# Reshaping a minibinder against a Budvicia aquatica DUF4952 protein

The target is a DUF4952 domain-containing protein from Budvicia aquatica, or possibly one domain of it: MRWRLSLLLLSLTSMVNAADCPNTLAEFGPVPSIITLKNCEHIESGQEHFITNYLVSGKNAAQAEKWLQERFDMKPLYYLCCGWEPVDRSDFRQNRDGRGHYLDKISNQYYDITMTSGETLTNERSQWPSIPQFFISVTWYPEGAI

The starting design is a 75-residue minibinder: MPMVEELYYIVARGMRKNEDGSYDLEFEYNDRRYFIVREKDGTVHLYLIDDDGTETPLGSFDLFREAIEFLVYNN

Folding the sequences together gives this model.
Amino acid sequence: MRWRLSLLLLSLTSMVNAADCPNTLAEFGPVPSIITLKNCEHIESGQEHFITNYLVSGKNAAQAEKWLQERFDMKPLYYLCCGWEPVDRSDFRQNRDGRGHYLDKISNQYYDITMTSGETLTNERSQWPSIPQFFISVTWYPEGAI
Amino acid sequence: MPMVEELYYIVARGMRKNEDGSYDLEFEYNDRRYFIVREKDGTVHLYLIDDDGTETPLGSFDLFREAIEFLVYNN
């Protein structure tokens, strides 16, 4: 007569991150299906903060840009050297950071929102569909972080 | 790294587009003057500008970010 011991499978998730990966955009309301959650980062060096990263295809990037502008006051993307980024051009003499912002009135937490292409030689907006992916990042600093 | 990211966007936002499709900028970092060129094909050249105005090549890079990383990690 043989006895077999069944080994319990150990969880593989115990050492991934110090904090959960929130789908932060979804906490602010419905998110267009063209925007997909990629990952999260917990940055412990310097001032502690969290980043939630998303992807959107180049074919859908203009739709995502418009949504971010309307919801988070993000400025239009411009090609500066070496990729597309949100640029505040309210002062025509300067290219300022055009990232979006959100204040959660319940938690009183601020969030910064940006959209970028990464480095690309594609410098015409009409050619965005040839860029495989754009990146959307939501950054937040928990209250009491250094 | 936060310092690499900050310098990346500061320099990128200052770059001037030339008629040949290249971009360039003269800028200061850590009290030294530099000249950076991004050619139309994407190749990046970085120079130190000496006190007499001589441009000394520091390197050539495939990515703009690599030139910025060079500055941050070799200063």
């Amino acid at each position: 007569m043989r006895w077999r011991l069944s080994l319990l499978l150990l969880s593989l998730t115990s050492m991934v991150n110090a904090a959960d990966c929130p789908n932060t955009l979804a906490e602010f309301g419905p998110v267009p299906s063209i925007i997909t959650l990629k990952n999260c980062e917990h940055i412990e060096s310097g001032q502690e903060h969290f980043i939630t990263n998303y992807l959107v295809s180049g074919k859908n990037a203009a739709q995502a840009e418009k949504w971010l502008q309307e919801r988070f006051d993000m400025k239009p993307l411009y090609y500066l050297c070496c990729g597309w980024e949100p640029v505040d051009r309210s002062d025509f003499r300067q290219n300022r950071d055009g990232r979006g912002h959100y204040l959660d009135k319940i938690s009183n937490q601020y969030y910064d929102i940006t959209m970028t292409s990464g480095e690309t030689l594609t410098n015409e907006r009409s050619q965005w569909p040839s860029i495989p992916q754009f990146f959307i990042s939501v950054t937040w600093y928990p209250e009491g972080a250094i | 790294m936060p310092m690499v990211e900050e310098l990346y966007y500061i320099v990128a936002r200052g770059m001037r587009k030339n008629e040949d499709g290249s971009y360039d900028l003269e800028f200061e970092y850590n009290d030294r003057r530099y000249f950076i060129v991004r050619e139309k094909d994407g190749t990046v050249h970085l120079y130190l500008i000496d006190d007499d105005g001589t441009e000394t090549p520091l390197g050539s890079f495939d990515l703009f970010r690599e030139a910025i990383e060079f500055l941050v990690y070799n200063n």

The target site includes Y79, L80 and two loop cysteines, C81 and C82, which offer a largely nonpolar surface. Charged target residues E85, D97, R99 and E119 also line the site. The binder meets it mainly with two helices and two strands. All structures and outcomes here are computed from predicted interfaces, not measured.

Each round is compared with the baseline, the best design so far.

## Round 1: R to I at position 38, K to S at position 40

What happens when the binder's third strand and the following loop each give up a positive charge?

Prediction: The pair is severely damaging. Binder R38 hydrogen-bonds to target Y79 and the T120 backbone and rests against both cysteines, whereas isoleucine only grazes the cysteines. Binder K40 has just a faint contact with target L121 to lose, so position 38 is the likelier cause.

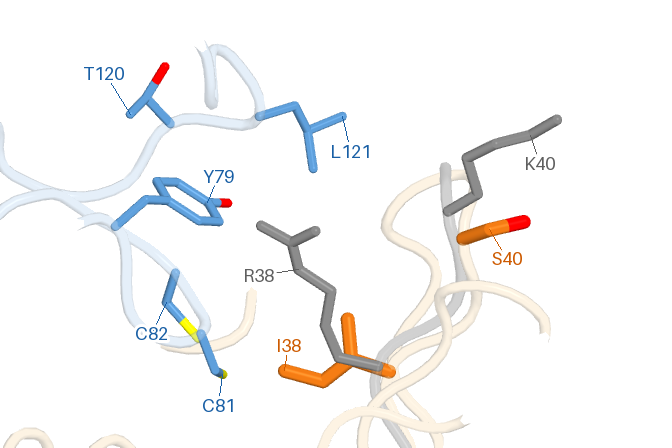
R to I at position 38 and K to S at position 40, with old side chains gray, new ones orange, and target Y79, C81, C82, T120 and L121 blue. Only one of the repeated predictions is pictured each time, with dashes for its possible hydrogen bonds; only those that persist from model to model count as bonds in the text.

## Round 2: Y to Q at position 9

How does glutamine compare with a ring in the binder's first helix?

Prediction: The replacement is tolerated, leaving the baseline as it is. Tyrosine lies against target E85, while glutamine merely brushes target R99, which suggests that this ring contact is dispensable.

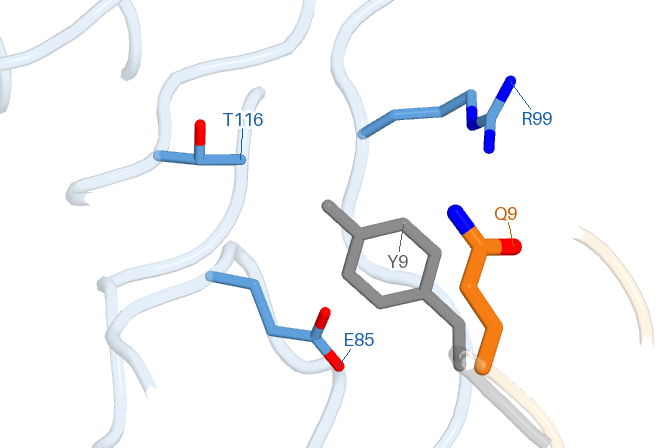
Y to Q at position 9, with target E85, R99 and T116.

## Round 3: F to L at position 64

What does a smaller hydrophobic residue do in the second helix?

Prediction: Leucine is advantageous and joins the baseline. It gives up phenylalanine's contact with target C81 but keeps the one with C82, along with a backbone hydrogen bond to target E119. It may fit more comfortably, though the contacts alone do not explain the gain.

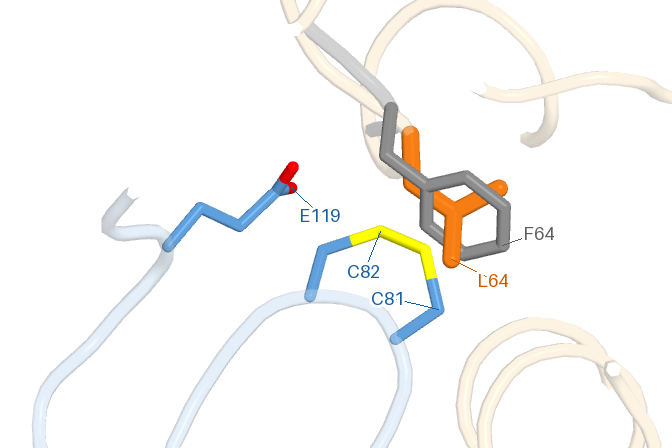
F to L at position 64, with target C81, C82 and E119.

## Round 4: Y to F at position 23

Does the hydroxyl on this second-strand tyrosine matter?

Prediction: Its removal is tolerated, and the baseline keeps Y23. Both rings sit against target Y79 and C81, so the aromatic surface probably does the work.

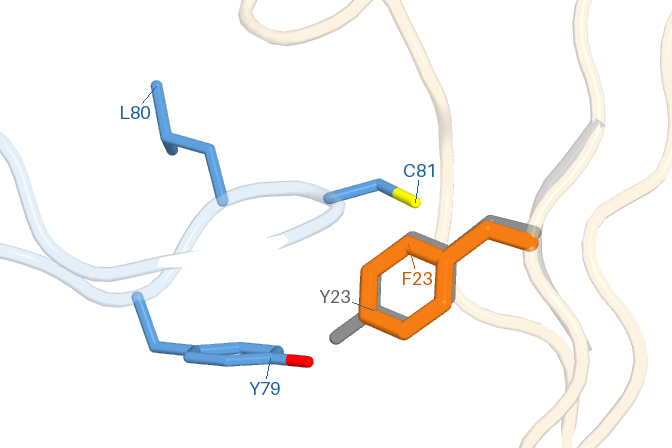
Y to F at position 23, with target Y79, L80 and C81.

## Round 5: D to S at position 41, R to V at position 65

What follows from removing charges in a loop and the second helix?

Prediction: Both are tolerated together, though neither is kept. Binder position 41 skims target L121 either way. Position 65 hydrogen-bonds to target E119 through its backbone, which valine can also do.

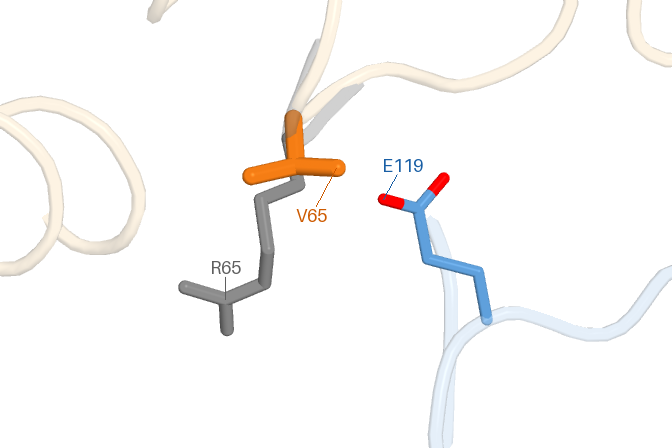
R to V at position 65, with target E119.

## Round 6: Y to H at position 8, L to Y at position 63

How does the design respond when a helix residue and a loop residue facing target E119 both change?

Prediction: The combination is damaging and is dropped. Binder Y63 maintains leucine's contact with target E119, but the smaller H8 hardly reaches it. Binder Y9 also trades contact with target E85 for a hydrogen bond to D97. Thinner packing at position 8 is a plausible cause, but it is not isolated.

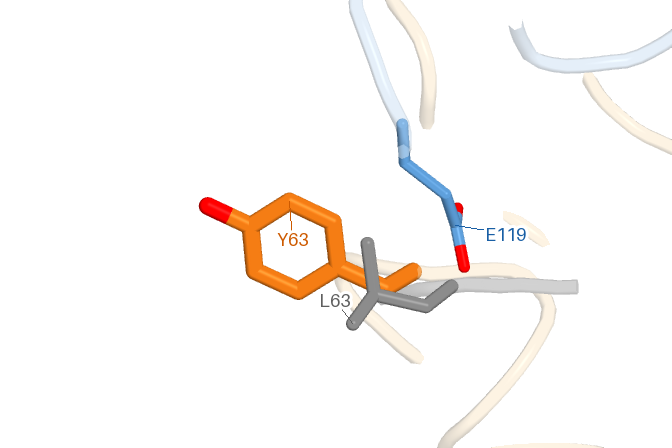
L to Y at position 63, with target E119.

## Round 7: Y to W at position 9, L to R at position 64

What comes of a larger ring in the first helix and a charge in the second?

Prediction: This is severely damaging, and the binder can no longer be placed reliably. Arginine may be a poor match for target C82, where leucine sits, or tryptophan may crowd target E85. With no trustworthy contacts, both ideas remain guesses.

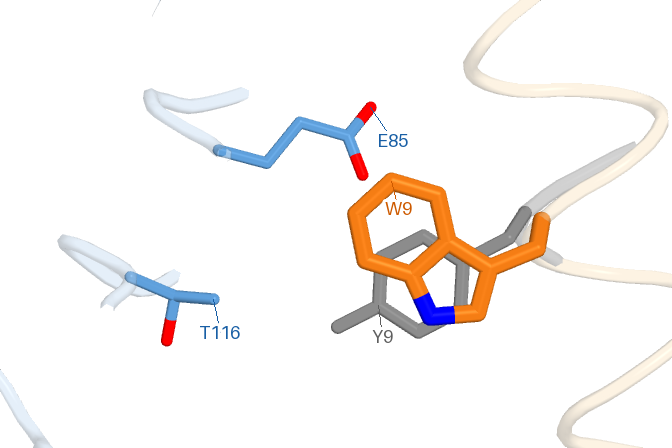
Y to W at position 9, laid onto the earlier design's pose, with target E85 and T116.

## Round 8: K to Y at position 40

Does a ring in this binder loop make a difference?

Prediction: Tyrosine is tolerated, with no change of baseline. Like lysine, it only grazes target L121, as expected at the rim of an interface.

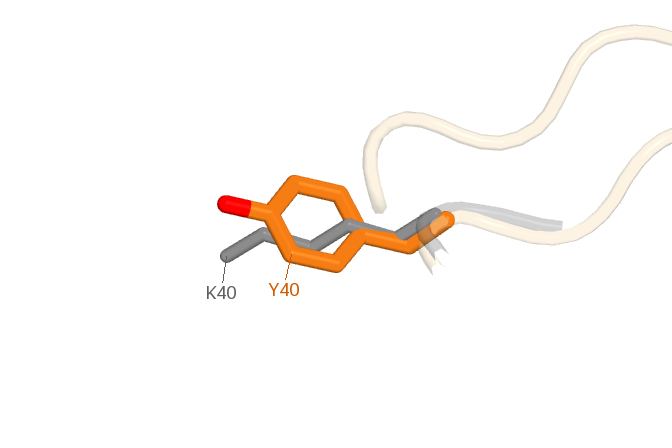
K to Y at position 40, with no target residue close enough to draw.

## Round 9: Y to H at position 9, T to V at position 56

What about a smaller ring in the first helix and valine in the fifth strand?

Prediction: The pair is tolerated but not adopted. Histidine replaces packing against target E85 with a hydrogen bond to it, perhaps an even trade. Binder position 56 has no lasting target contact in either form.

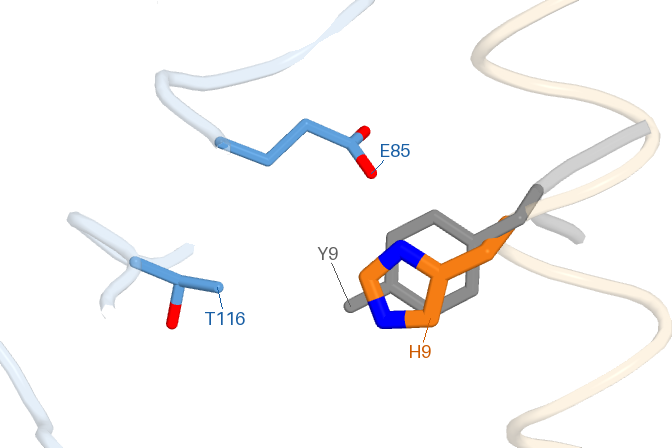
Y to H at position 9, with target E85 and T116.

## Round 10: R to W at position 13, L to M at position 63

How do tryptophan in the first helix and methionine in a loop fare?

Prediction: They are tolerated, and the baseline stands. Binder R13 forms salt bridges with target E85 and D97 but sits near the like-charged R99. Tryptophan sheds both attraction and repulsion, spreading across target L80, V87, N95, R96 and D97, so broad packing may compensate. Binder M63 still meets target E119.

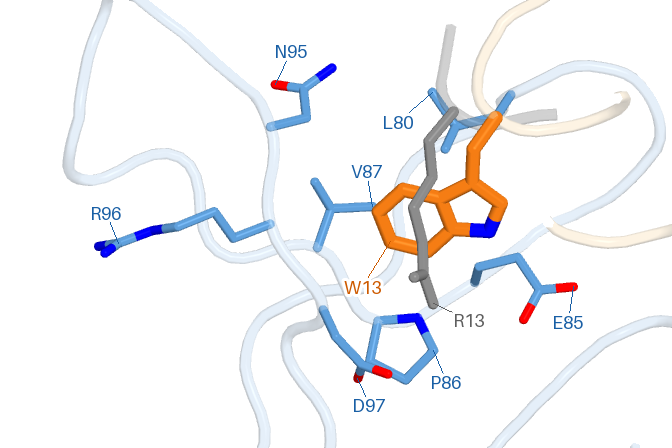
R to W at position 13, with target residues including L80, E85, V87, N95, R96 and D97.

## Round 11: Y to F at position 8, R to F at position 38

What does phenylalanine do in both the first helix and the third strand?

Prediction: The result is severely damaging, with no dependable binding pose. Phenylalanine cannot supply arginine's hydrogen bonds to target Y79 and T120. That explanation fits round 1, although losing the binder's Y8 hydroxyl near target E119 could contribute.

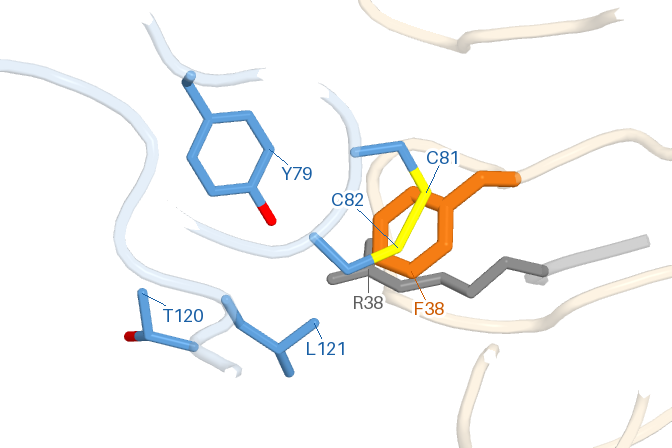
R to F at position 38, with target Y79, C81, C82, T120 and L121.

## Round 12: R to K at position 13

Are the two positive side chains interchangeable in this first-helix position?

Prediction: Lysine is damaging, so R13 stays. The salt bridges to target E85 and D97 and the packing against L80 and D97 give way to faint contacts with E85 and N95. Since uncharged tryptophan is tolerated in round 10, covering this surface seems to matter more than charge.

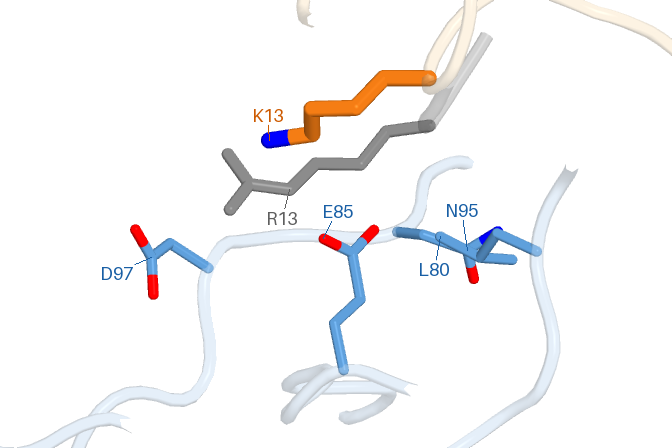
R to K at position 13, with target L80, E85, N95 and D97.

## Round 13: M to S at position 1, V to L at position 11

What is the effect of changing the binder's first residue and enlarging one in its first helix?

Prediction: The pair is advantageous, and both replacements carry forward. Neither position steadily touches the target, before or after. Elsewhere, binder A12 gains a backbone-to-backbone hydrogen bond with target C81, and binder Y9 moves from target E85 to D97. Binder R13 bonds to the target's N95 backbone, losing its D97 salt bridge and its closeness to R99. Leucine favors helices more than valine does and might settle this one, but the two replacements cannot be separated.

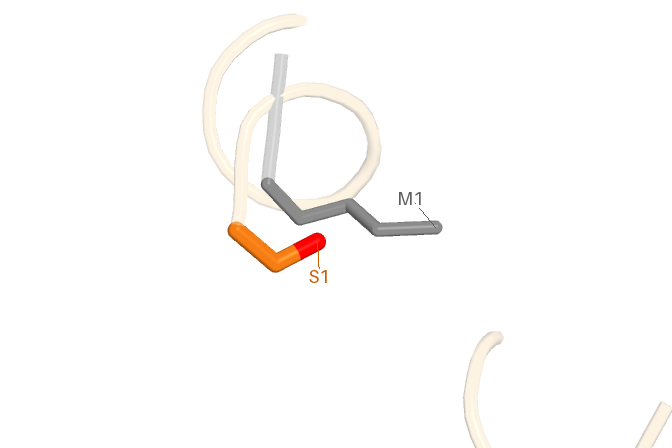
M to S at position 1, with no target residue close enough to draw.

## Round 14: M to Y at position 15, G to S at position 42

How does added bulk in a loop and the fourth strand play out?

Prediction: It is severely damaging. Binder Y15 touches target C81 as methionine does, and S42 meets target L121 more fully than glycine, so the contacts do not explain the loss. Strain within the binder is possible, since glycine allows unusual backbone shapes.

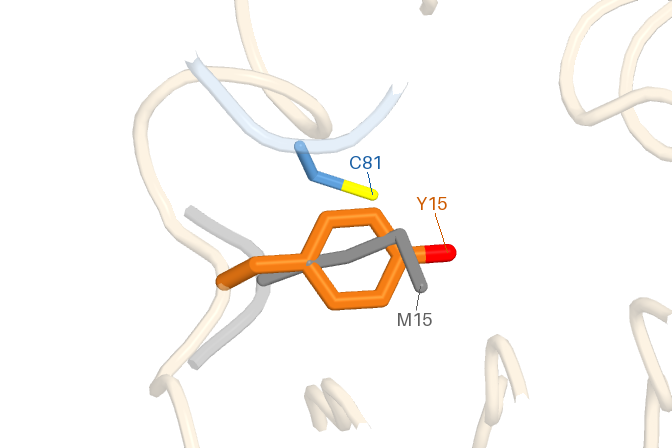
M to Y at position 15, with target C81.

## Round 15: R to K at position 38, L to M at position 64

What happens with two conservative replacements facing the target's cysteines?

Prediction: Together they are advantageous and enter the baseline. Binder K38 keeps the hydrogen bond to target Y79, lets go of C82 and bonds to the backbone of C81 instead of T120. Flexible M64 covers both cysteines, where leucine reaches only C82.

Binder P2 also gains contact with target H49, binder Y8 with target C82, and binder E6 forms a salt bridge with target R99. These gains appear to outweigh the loss of binder A12's backbone bond and R13's salt bridge to target E85, though neither replacement can take sole credit.

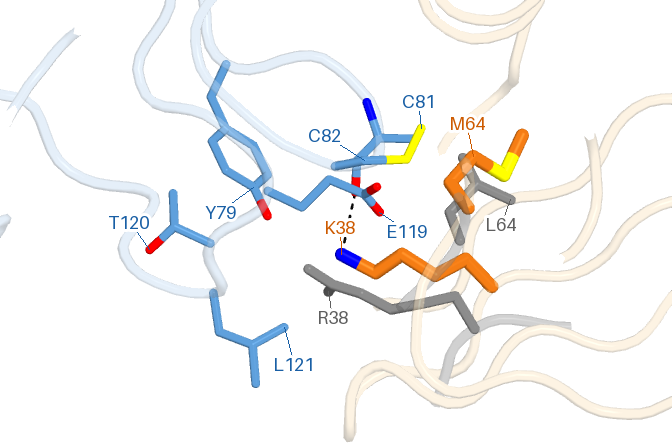
R to K at position 38 and L to M at position 64, with target Y79, C81, C82, E119, T120 and L121.

## Round 16: E to R at position 6, M to Q at position 64

What follows a charge reversal in the first helix and a polar residue in the second?

Prediction: The combination is severely damaging and leaves the pose uncertain. Binder R6 would presumably repel target R99, which E6 attracts, while glutamine is less suited than methionine to the cysteines' nonpolar surface. Either could be responsible.

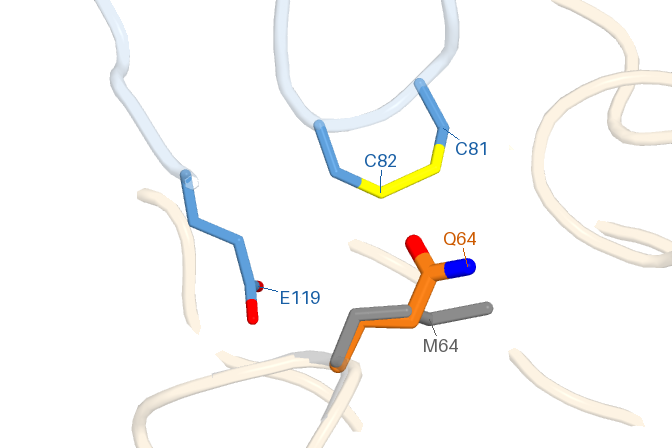
M to Q at position 64, laid onto the earlier design's pose, with target C81, C82 and E119.

## Round 17: P to L at position 2, K to Y at position 38

How do leucine at the start of the first helix and tyrosine in the third strand compare with the baseline?

Prediction: They are damaging. Binder L2 retains proline's contact with target H49 but loses I43. Binder Y38 lies against both cysteines without lysine's hydrogen bonds to target Y79 and C81, again suggesting that packing alone is insufficient there.

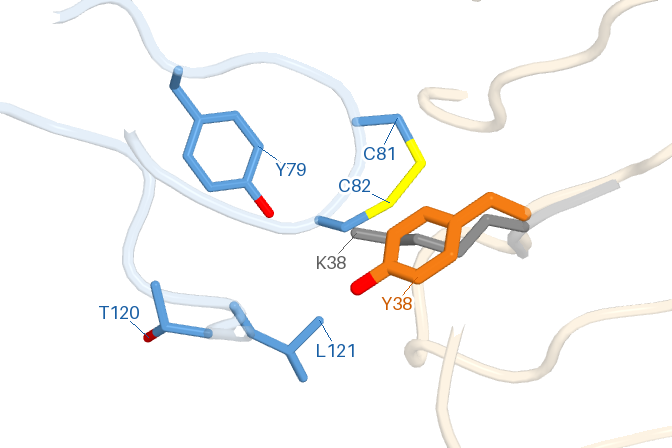
K to Y at position 38, with target Y79, C81, C82, T120 and L121.

## Round 18: A to M at position 12

What does a longer side chain do where the first helix meets target L80?

Prediction: Methionine is damaging, so A12 stays. It reaches beyond target L80 to C81, C82, G83 and E85, but the binder shifts. Binder R13 regains its salt bridge with target E85, while binder P2, E6 and Y9 lose their respective contacts with target H49, R99 and E85. The extra bulk probably pushes the helix out of position.

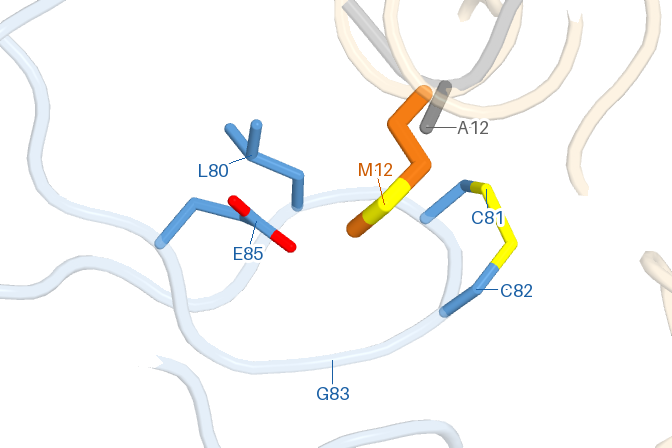
A to M at position 12, with the old binder laid onto the new pose beside target L80, C81, C82, G83 and E85.

## The final design

The best design is the baseline from round 15: SPMVEELYYILARGMRKNEDGSYDLEFEYNDRRYFIVKEKDGTVHLYLIDDDGTETPLGSFDLMREAIEFLVYNN

It carries S1, L11, K38 and M64 as replacements. Together they are predicted to be strongly advantageous over the start, and the interface is modelled with confidence.

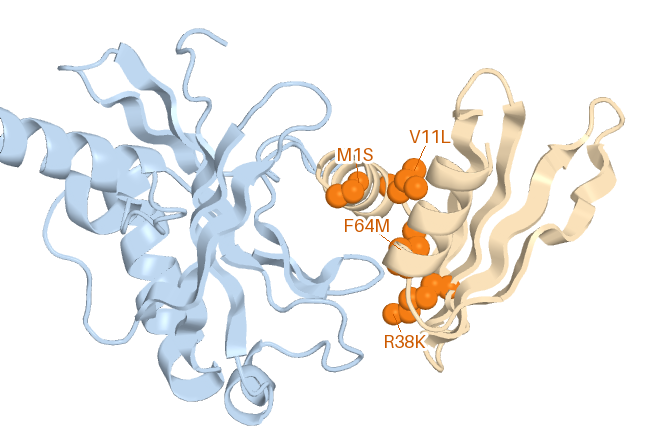
The final complex, with the target pale blue, the binder pale orange and side chains that differ from the start as orange spheres.

## What this target wants

The predictions favor nonpolar cover for target L80, C81 and C82, supplied by binder A12, M15, Y23 and M64. Position 12 does better small, and position 23 accepts either tyrosine or phenylalanine. Leucine or methionine suits position 64, while arginine and glutamine there appear only in severely damaging pairs.

At binder position 38, the predictions favor lysine or arginine, long hydrogen-bond donors that reach target Y79 and the nearby backbone. Every pair placing isoleucine or a ring there is damaging, although none tests that position alone.

Along the binder's first helix, position 13 seems to need broad contact with target L80 and D97, which arginine or tryptophan provides and lysine does not. The favored design also keeps P2 against target I43 and H49, E6 opposite target R99, and Y8 beside target E119, which the backbone of binder positions 64 and 65 holds as well. Binder position 9 accepts glutamine or histidine, and positions 40, 41 and 65 show some freedom. The predictions argue against pairing Y15 with S42 in the binder, and against bulk that adds local contacts while displacing the rest of the interface.